Researcher: The target is Immunity protein 70 from Bacteria, and the binder is a 77-residue minibinder. The sequences come first.
Target: MAVGLRTVPIFYMIGTGSFMHSFFSTIAYRLEDNKWGSKFPNLMNKLYNAEIETTESKWVLDELKVIKQELSKLTPDKVIWDIDDLTKLPPWGDNIAKTITNLSNYFVTSDGKQLLDIFENALQSSIDIKKPIKIQ
Starting binder: MSEEIKRRLEALKKEVEKKFGVYLIIEEDKDGNFDVYRDLEKDPSPPKYPKLNSMSAYIENFEDLDSFILEIKLQLQ

Structure prediction before any mutation:
Amino acid sequence: MAVGLRTVPIFYMIGTGSFMHSFFSTIAYRLEDNKWGSKFPNLMNKLYNAEIETTESKWVLDELKVIKQELSKLTPDKVIWDIDDLTKLPPWGDNIAKTITNLSNYFVTSDGKQLLDIFENALQSSIDIKKPIKIQ
Amino acid sequence: MSEEIKRRLEALKKEVEKKFGVYLIIEEDKDGNFDVYRDLEKDPSPPKYPKLNSMSAYIENFEDLDSFILEIKLQLQ
């Protein structure tokens, strides 16, 4: 049930598959006009579906810089829990920490870290150790 | 191999302490993964290197160990 980012031998824990999917759902719906992978294909199509090589890790990092900037312009109520069922709400509802002010700091991993920081760290580790990375 | 891995990780902890003033805890969990944490009792300053608390490794050979050690050091750069 738990997923994270693996660049052998290193692993970065994130959370549940549903939590991970909510991050991608929010990007697709809010930043890609509900056209999955139309603006950020390396993250949304390649990494989401398969193991990617170090060069592709660099491309995903570039996409994440833009994604972080765009998410910072959106209030937490714009989160999309499940793009396949827009009636679904986050399990915690509107019970979020006061330090969460926009969607760039909304997603917190199961060990209390910013999801965007973990993605950036894991992708940088893939580059550092010259190993592919995948969601696992 | 396990004893050599643990010996090299202990050496890393001492090197990191001396070079960066960072006190690491490296623990093996029930599944054989090595988790990295900072020892906050010995390092009362605000965390400078928060990434280290999110990283773990499953080490099957010395190449894996080299990669893990390399990444820990690079995150301290």
Where on the target does the binder sit?

Modeller: It sits against a strand, a helix and the loops around them. The target's strand residues Ile10 to Met13 lie beside its helix residues Asn121, Ser125, Asp128 and Ile129, with Pro9, Asp111, Lys113 and Lys131 in nearby loops. In the starting model, binder strand residues Ser56 and Tyr58 pair through their backbones with the target's Phe11 and Pro9, while the binder's second helix covers the target's helix. All of this is computed: a structure prediction model's judgement of the interface, not a laboratory assay, settles every structure and outcome here.

Researcher: The first trial combines E63L, D64S and E71L, all on the binder's second helix. Glu63 grazes the target's Lys131, Asp64 sits against its Pro9, and Glu71 hydrogen-bonds to its Ser125 while lying close to the like-charged Asp128. Tell me if this set is predicted to compromise binding.

Modeller: Yes, binding is predicted to be badly compromised, so the starting design remains the running best. The model finds no trustworthy placement for this variant, so its contacts can't be read. A likely factor is the loss of three polar or charged side chains at a partly polar site, though the trial can't separate them.

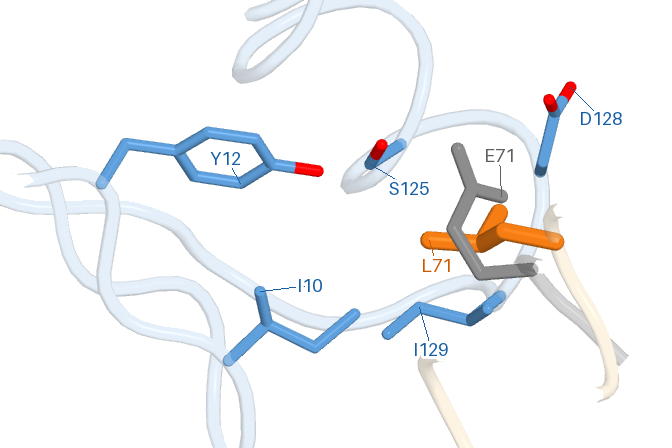
Close-up of E71L, with the old side chain gray, the new one orange and target residues including Ser125 and Asp128 blue. Only one of the repeated predictions is pictured each time, with dashes for its possible hydrogen bonds; the text counts only contacts that most of the models share.

Researcher: The next trial makes S2N, L40E and N53D, all in binder loops. None of the old residues holds a steady contact with the target. Is the interaction likely to be reinforced?

Modeller: Yes, it is predicted to be reinforced, and all three mutations carry forward into the running best. Asp53 now lightly touches the target's Lys113, while Asn2 and Glu40 still reach nothing steadily. Opposite charges at Asp53 and Lys113 may help, but the gain belongs to the set.

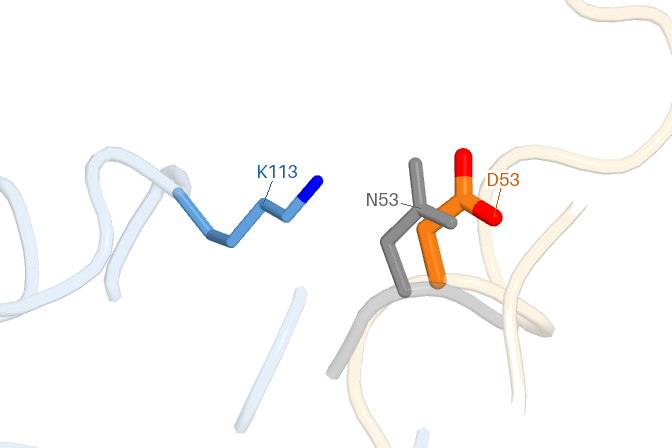
Close-up of N53D beside the target's Lys113.

Researcher: Now K51H, Y58W and S67D. Lys51, in a loop, rests on the target's Asn121; Tyr58, in the strand, pairs by backbone with Pro9; Ser67, on the helix, sits against Pro9 and Ile129. Is this variant worth pursuing for binding?

Modeller: No, it is predicted to bind worse, and the running best stays. His51 contacts the target's Asp117 as well as Asn121, Trp58 keeps the backbone pairing, and Asp67 adds a salt bridge with Lys131. On paper the contacts look richer, so they don't explain the decline.

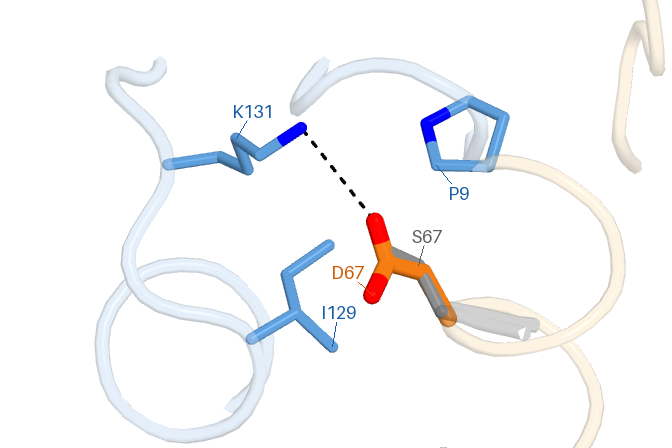
Close-up of S67D with the target's Pro9, Ile129 and Lys131.

Researcher: Three helix mutations follow: F68Y, L70V and E71R. Phe68 brushes the target's Pro9 and Ile10, Leu70 brushes Asp128, and Glu71 hydrogen-bonds to Ser125 near Asp128. A basic question: what is this set predicted to do to affinity for the target?

Modeller: It is predicted to leave affinity about where it was, so nothing carries forward. Arg71 keeps the Ser125 hydrogen bond and gains a salt bridge with the target's Asp128, as its positive charge allows. Elsewhere, though, binder Gln75 loses its hydrogen bond to the target's Tyr12, which may offset the gain.

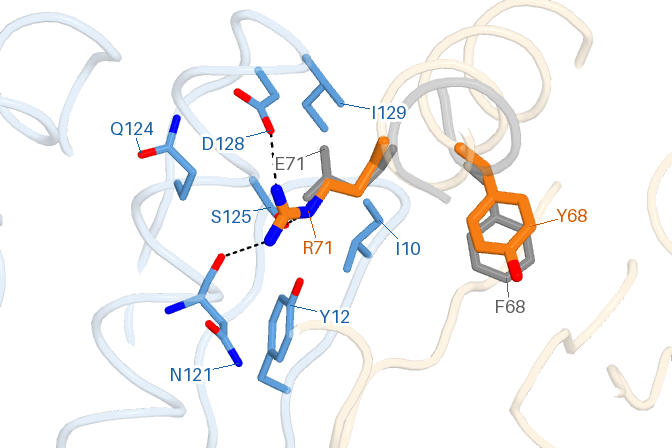
Close-up of E71R and F68Y with target residues including Ile10, Ser125 and Asp128.

Researcher: Next are A57R, E63D and E71W. Ala57, in the strand, lightly touches the target's Pro9 and Ile10; Glu63 now has a salt bridge with Lys131; Glu71 keeps its Ser125 hydrogen bond. Indicate whether the set is predicted to raise, lower or preserve binding.

Modeller: It is predicted to lower binding by a wide margin, and the running best stands. The model again settles on no reliable pose. Large, charged arginine in place of small alanine is a plausible problem, as is tryptophan in place of a charged residue, but neither is isolated.

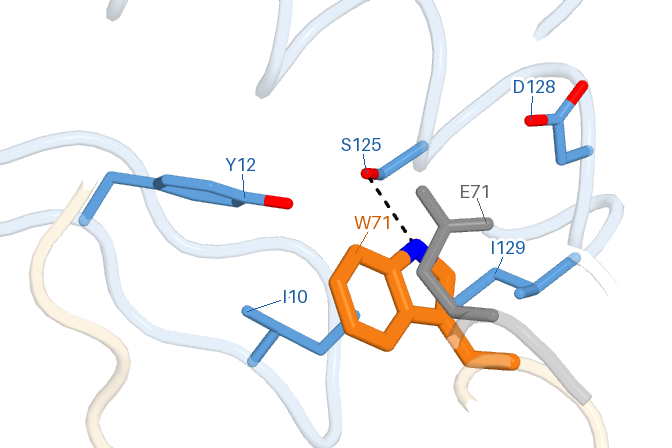
Close-up of E71W with target residues including Tyr12, Ser125 and Asp128.

Researcher: E63I and E71R come together next. Glu63 has its salt bridge with the target's Lys131, and Glu71 its hydrogen bond to Ser125. What is the expected binding outcome?

Modeller: Probably diminished binding, so the running best is unchanged. Arg71 again bridges to the target's Asp128 and keeps Ser125, but Ile63 holds no steady contact. An uncharged side chain can't replace the salt bridge to Lys131, which may contribute; the Gln75 hydrogen bond to Tyr12 is lost too.

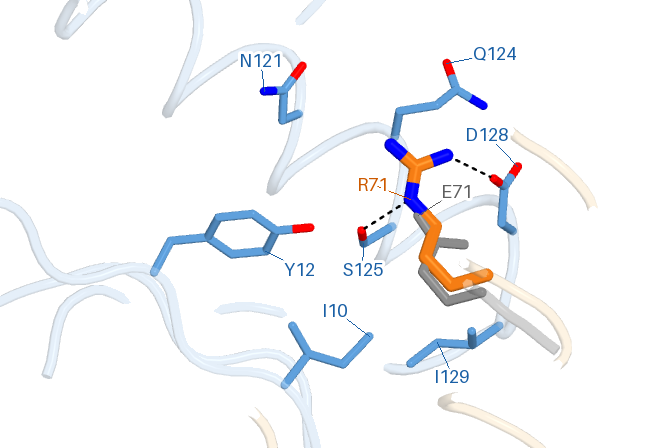
Close-up of E71R with target residues including Asn121, Ser125 and Asp128.

Researcher: Now K51F with M55L. Lys51 rests on the target's Asn121, and Met55, in the binder's strand, sits against Ile10 and Tyr12. Tell me if binding is predicted to be compromised.

Modeller: Yes, the prediction is weaker binding, and neither mutation is kept. Phe51 loses steady contact with the target, and Leu55 touches Tyr12 but no longer Ile10. The lost contacts at both positions may explain the decline, without showing which matters more.

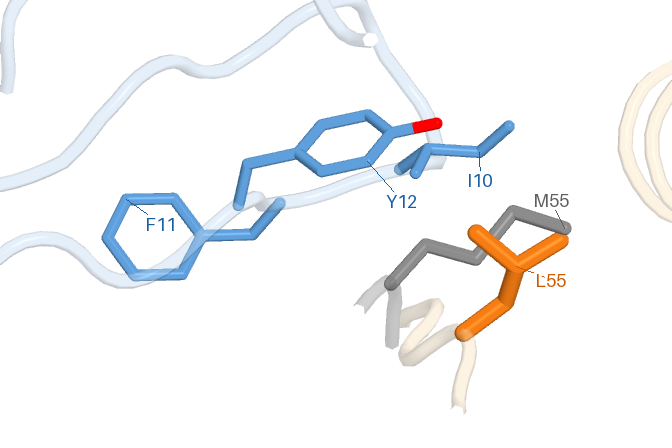
Close-up of M55L with the target's Ile10, Phe11 and Tyr12.

Researcher: M55L returns, this time with F68Q. Met55 covers the target's Ile10 and Tyr12, and Phe68 brushes Pro9 and Ile10. Is the interaction likely to be reinforced?

Modeller: No, it is predicted to be severely undermined, and the running best holds. No dependable pose emerges, so there are no new contacts to interpret. Polar glutamine suits the nonpolar Pro9 and Ile10 less well than phenylalanine, which may be part of it.

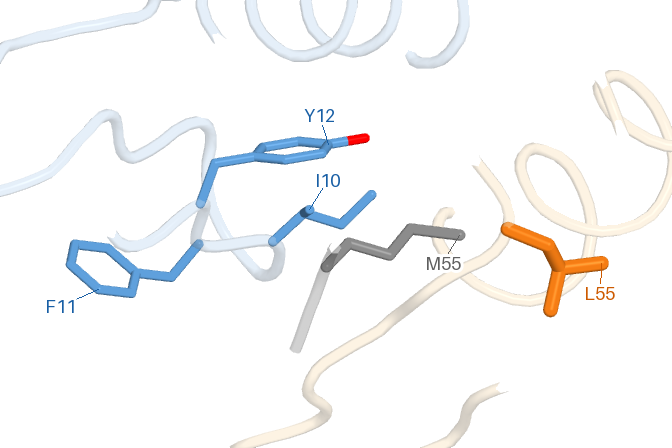
Close-up of M55L, laid onto the earlier design's pose, with the target's Ile10, Phe11 and Tyr12.

Researcher: M55L appears once more, with E63D and Q75E. Met55 contacts Ile10 and Tyr12, Glu63 bridges to Lys131, and Gln75, late in the helix, hydrogen-bonds to Tyr12, all on the target. Is this variant worth pursuing for binding?

Modeller: No, it is predicted to bind worse, so the running best remains. Asp63 preserves the salt bridge, but Leu55 loses Ile10 and Glu75 has no steady target contact. Those two losses are the likelier causes, though they can't be separated.

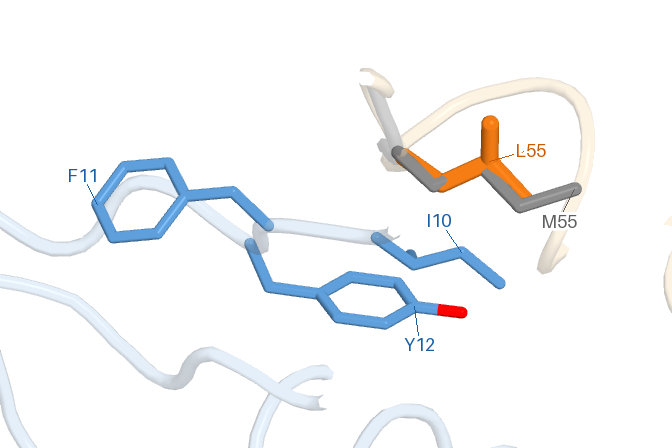
Close-up of M55L, now alongside E63D and Q75E, with the target's Ile10, Phe11 and Tyr12.

Researcher: Two loop mutations follow, P46Y and E60K. Neither Pro46 nor Glu60 has a steady contact with the target. What is the pair predicted to do to affinity?

Modeller: It is predicted to raise affinity, and both mutations join the running best. Tyr46 lightly touches the target's Lys113, and Lys60 lightly touches Val8. Tyrosine offers both an aromatic ring and a polar group near that lysine, a plausible but unproven source of the gain.

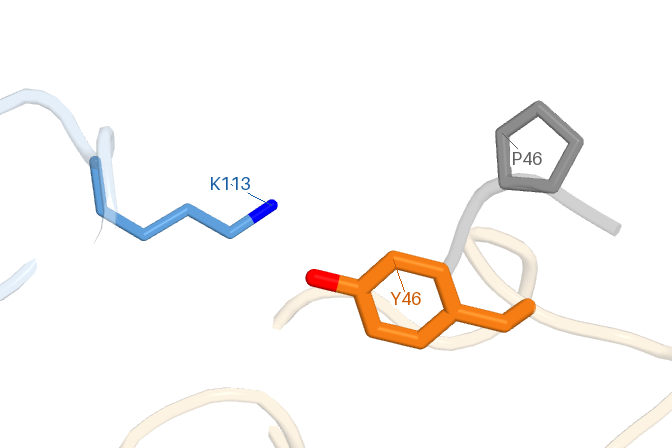
Close-up of P46Y near the target's Lys113, with the old binder laid onto the new pose.

Researcher: In the strand, A57R is now paired with I59L. Ala57 lightly touches the target's Pro9 and Ile10, and Ile59 sits against Pro9. Does the pair raise, lower or preserve predicted binding?

Modeller: It lowers predicted binding drastically, and the running best is kept. The pose is too uncertain to read. Isoleucine to leucine is a mild change, so arginine's bulk and charge beside nonpolar residues is the likelier trouble, though that is inference.

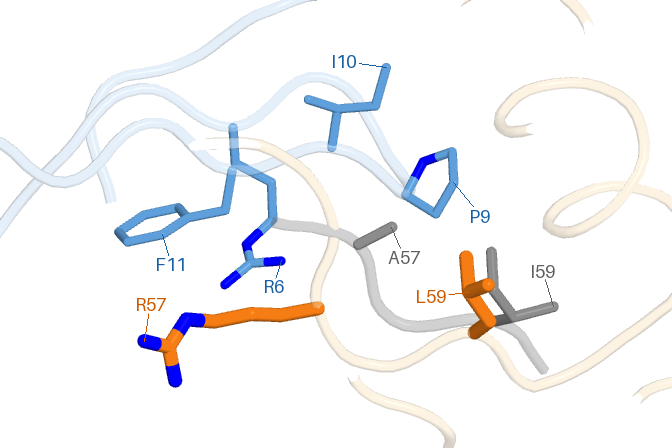
Close-up of A57R and I59L with the target's Arg6, Pro9, Ile10 and Phe11.

Researcher: M55L is next combined with S56H. Met55 covers the target's Ile10 and Tyr12, and Ser56 pairs by backbone with Phe11. What is the expected binding outcome?

Modeller: Probably about the same binding, so the running best doesn't change. Leu55 keeps both Ile10 and Tyr12 here, and His56 keeps the backbone pairing. Retaining those contacts fits the flat result.

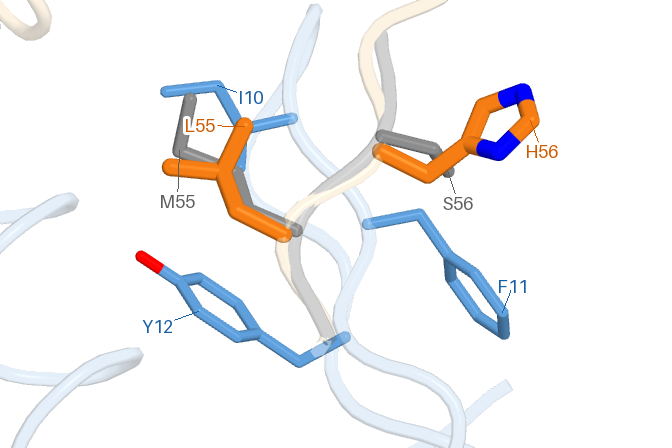
Close-up of M55L and S56H with the target's Ile10, Phe11 and Tyr12.

Researcher: On the helix, F68Y comes with Q75K. Phe68 brushes the target's Pro9 and Ile10, while Gln75 has no steady contact in the current model. Tell me if binding is predicted to be compromised.

Modeller: It isn't; it is predicted to strengthen, and both mutations carry forward. Lys75 hydrogen-bonds to the backbone of the target's Asn121, while Tyr68 touches much what Phe68 did. Elsewhere, Glu40 forms a salt bridge with the target's Lys113. The new polar contact at Lys75 may help, but the two mutations aren't tested apart.

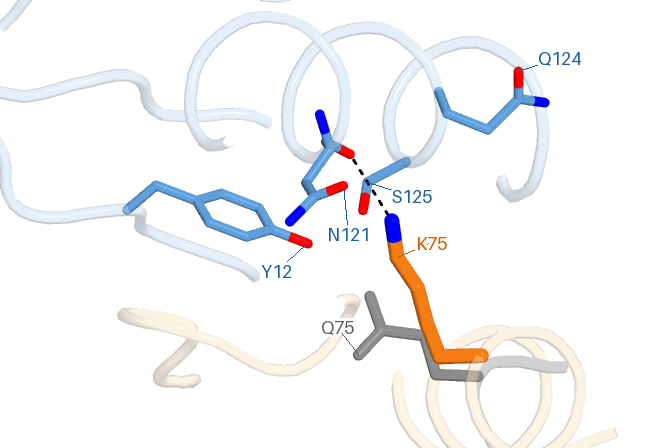
Close-up of Q75K with the target's Tyr12, Asn121, Gln124 and Ser125.

Researcher: Now D53V, M55F and E71R. Asp53 sits against the target's Lys113, Met55 against Ile10 and Tyr12, and Glu71 hydrogen-bonds to Ser125. Is the interaction likely to be reinforced?

Modeller: No, it is predicted to be heavily undermined, and the running best stays. No pose is reliable enough to describe. Valine removes the negative charge facing Lys113, one possible cause among three changes.

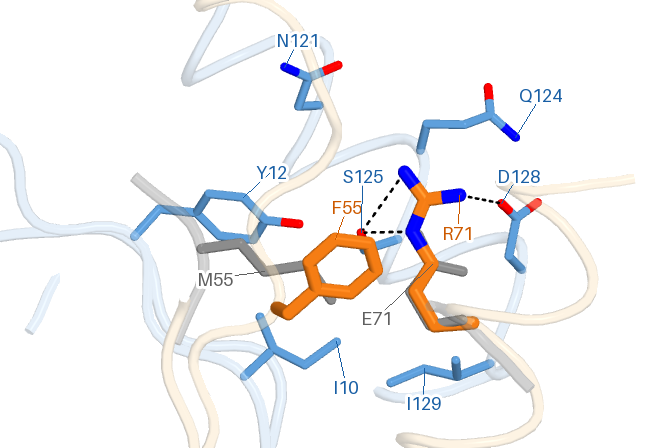
Close-up of E71R and M55F with target residues including Ile10, Tyr12, Ser125 and Asp128.

Researcher: K60E and K75Q each restore an earlier residue. Lys60 lightly touches the target's Val8, and Lys75 hydrogen-bonds to the backbone of Asn121. Is this variant worth pursuing for binding?

Modeller: No, it is predicted to bind worse, so both lysines stay. Glu60 has no steady contact, and Gln75 hydrogen-bonds to the target's Asp128 instead. Binder Pro50 also loses its backbone hydrogen bond to Asn121. Weaker contact around Asn121 may matter, but the cause isn't isolated.

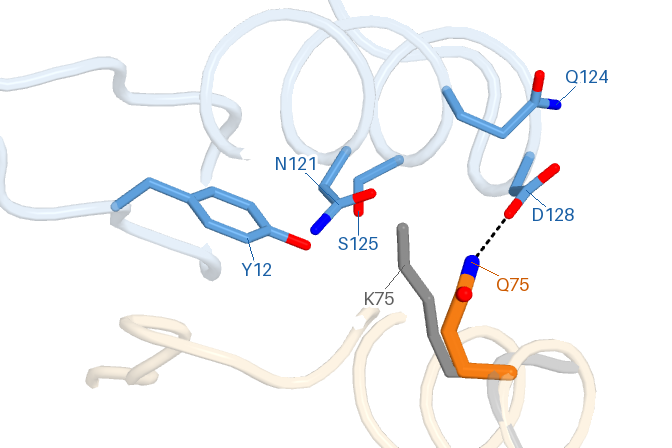
Close-up of K75Q with target residues including Asn121, Ser125 and Asp128.

Researcher: Next, Y58F with E63R. Tyr58 pairs by backbone with the target's Pro9, and Glu63 has a salt bridge with Lys131. What is the pair predicted to do to affinity?

Modeller: It is predicted to leave affinity about level, and neither mutation is adopted. Phe58 keeps the backbone pairing, which needs no side-chain hydroxyl. Arg63 swaps the salt bridge for like charges near Lys131, and the contacts don't show why that costs so little.

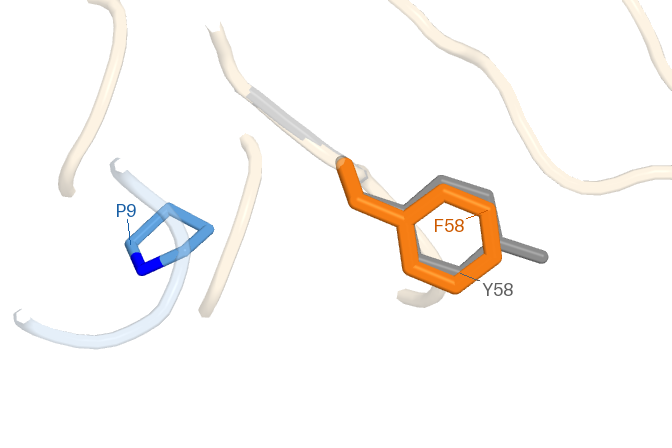
Close-up of Y58F with the target's Pro9.

Researcher: And S54G with M55Y? Ser54, in the loop before the strand, hydrogen-bonds to the target's Asp111 and sits against Ile118; Met55 covers Ile10 and Tyr12. Does the pair raise, lower or preserve predicted binding?

Modeller: It lowers it, and the running best stands. Tyr55 still reaches Ile10 and Tyr12, but Gly54 makes only light contacts and, lacking a side chain, can't keep the Asp111 hydrogen bond. That loss is a reasonable suspect.

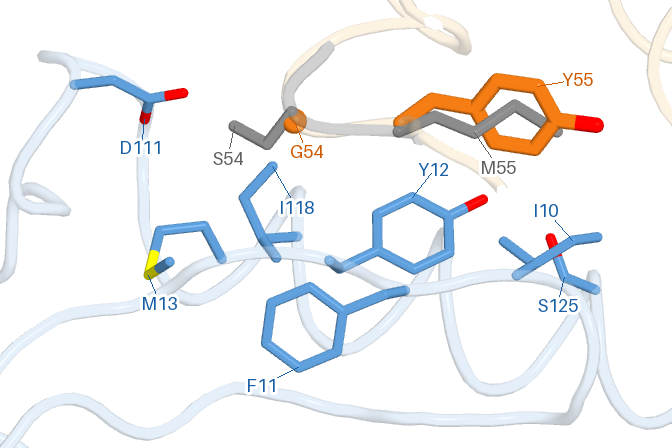
Close-up of S54G and M55Y with target residues including Ile10, Tyr12, Asp111 and Ile118.

Researcher: Which design finishes as the overall best?

Modeller: The one carrying S2N, L40E, P46Y, N53D, E60K, F68Y and Q75K, predicted to be far better than the start. Whether it truly binds is unknown.
Final binder: MNEEIKRRLEALKKEVEKKFGVYLIIEEDKDGNFDVYRDEEKDPSYPKYPKLDSMSAYIKNFEDLDSYILEIKLKLQ

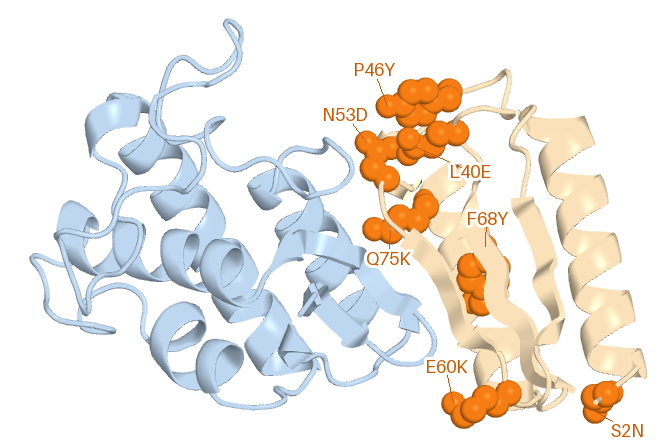
The whole final complex, target pale blue and binder pale orange, with the side chains that differ from the start as orange spheres.

Researcher: What does this target want from a binder?

Modeller: The predictions favor three things. First, a strand that pairs by backbone with the target's Phe11 and Pro9, through binder positions 56 and 58. Beside it, position 55 wants a nonpolar side chain against Ile10 and Tyr12: methionine is never beaten, and leucine only matches it at best. Position 57 looks best small, since both trials with arginine there fare far worse, always in company.

Second, loops that suit Lys113: acids at 40 and 53 and tyrosine at 46, with Ser54 reaching Asp111.

Third, a helix with polar ends to its contacts. Glu71 serves Ser125; arginine gains Asp128 but never improves the prediction, and leucine and tryptophan appear only in far worse sets. Lys75 reaches Asn121, and its glutamine and glutamate alternatives appear in weaker sets. Glu63 pairs with Lys131, though arginine's level result suggests that bridge is useful rather than essential.

What to avoid, then, is bulk or charge at 57, lost polar contacts, and trusting one added salt bridge to improve the whole. Every trial mixes mutations, so these are leanings, not proofs.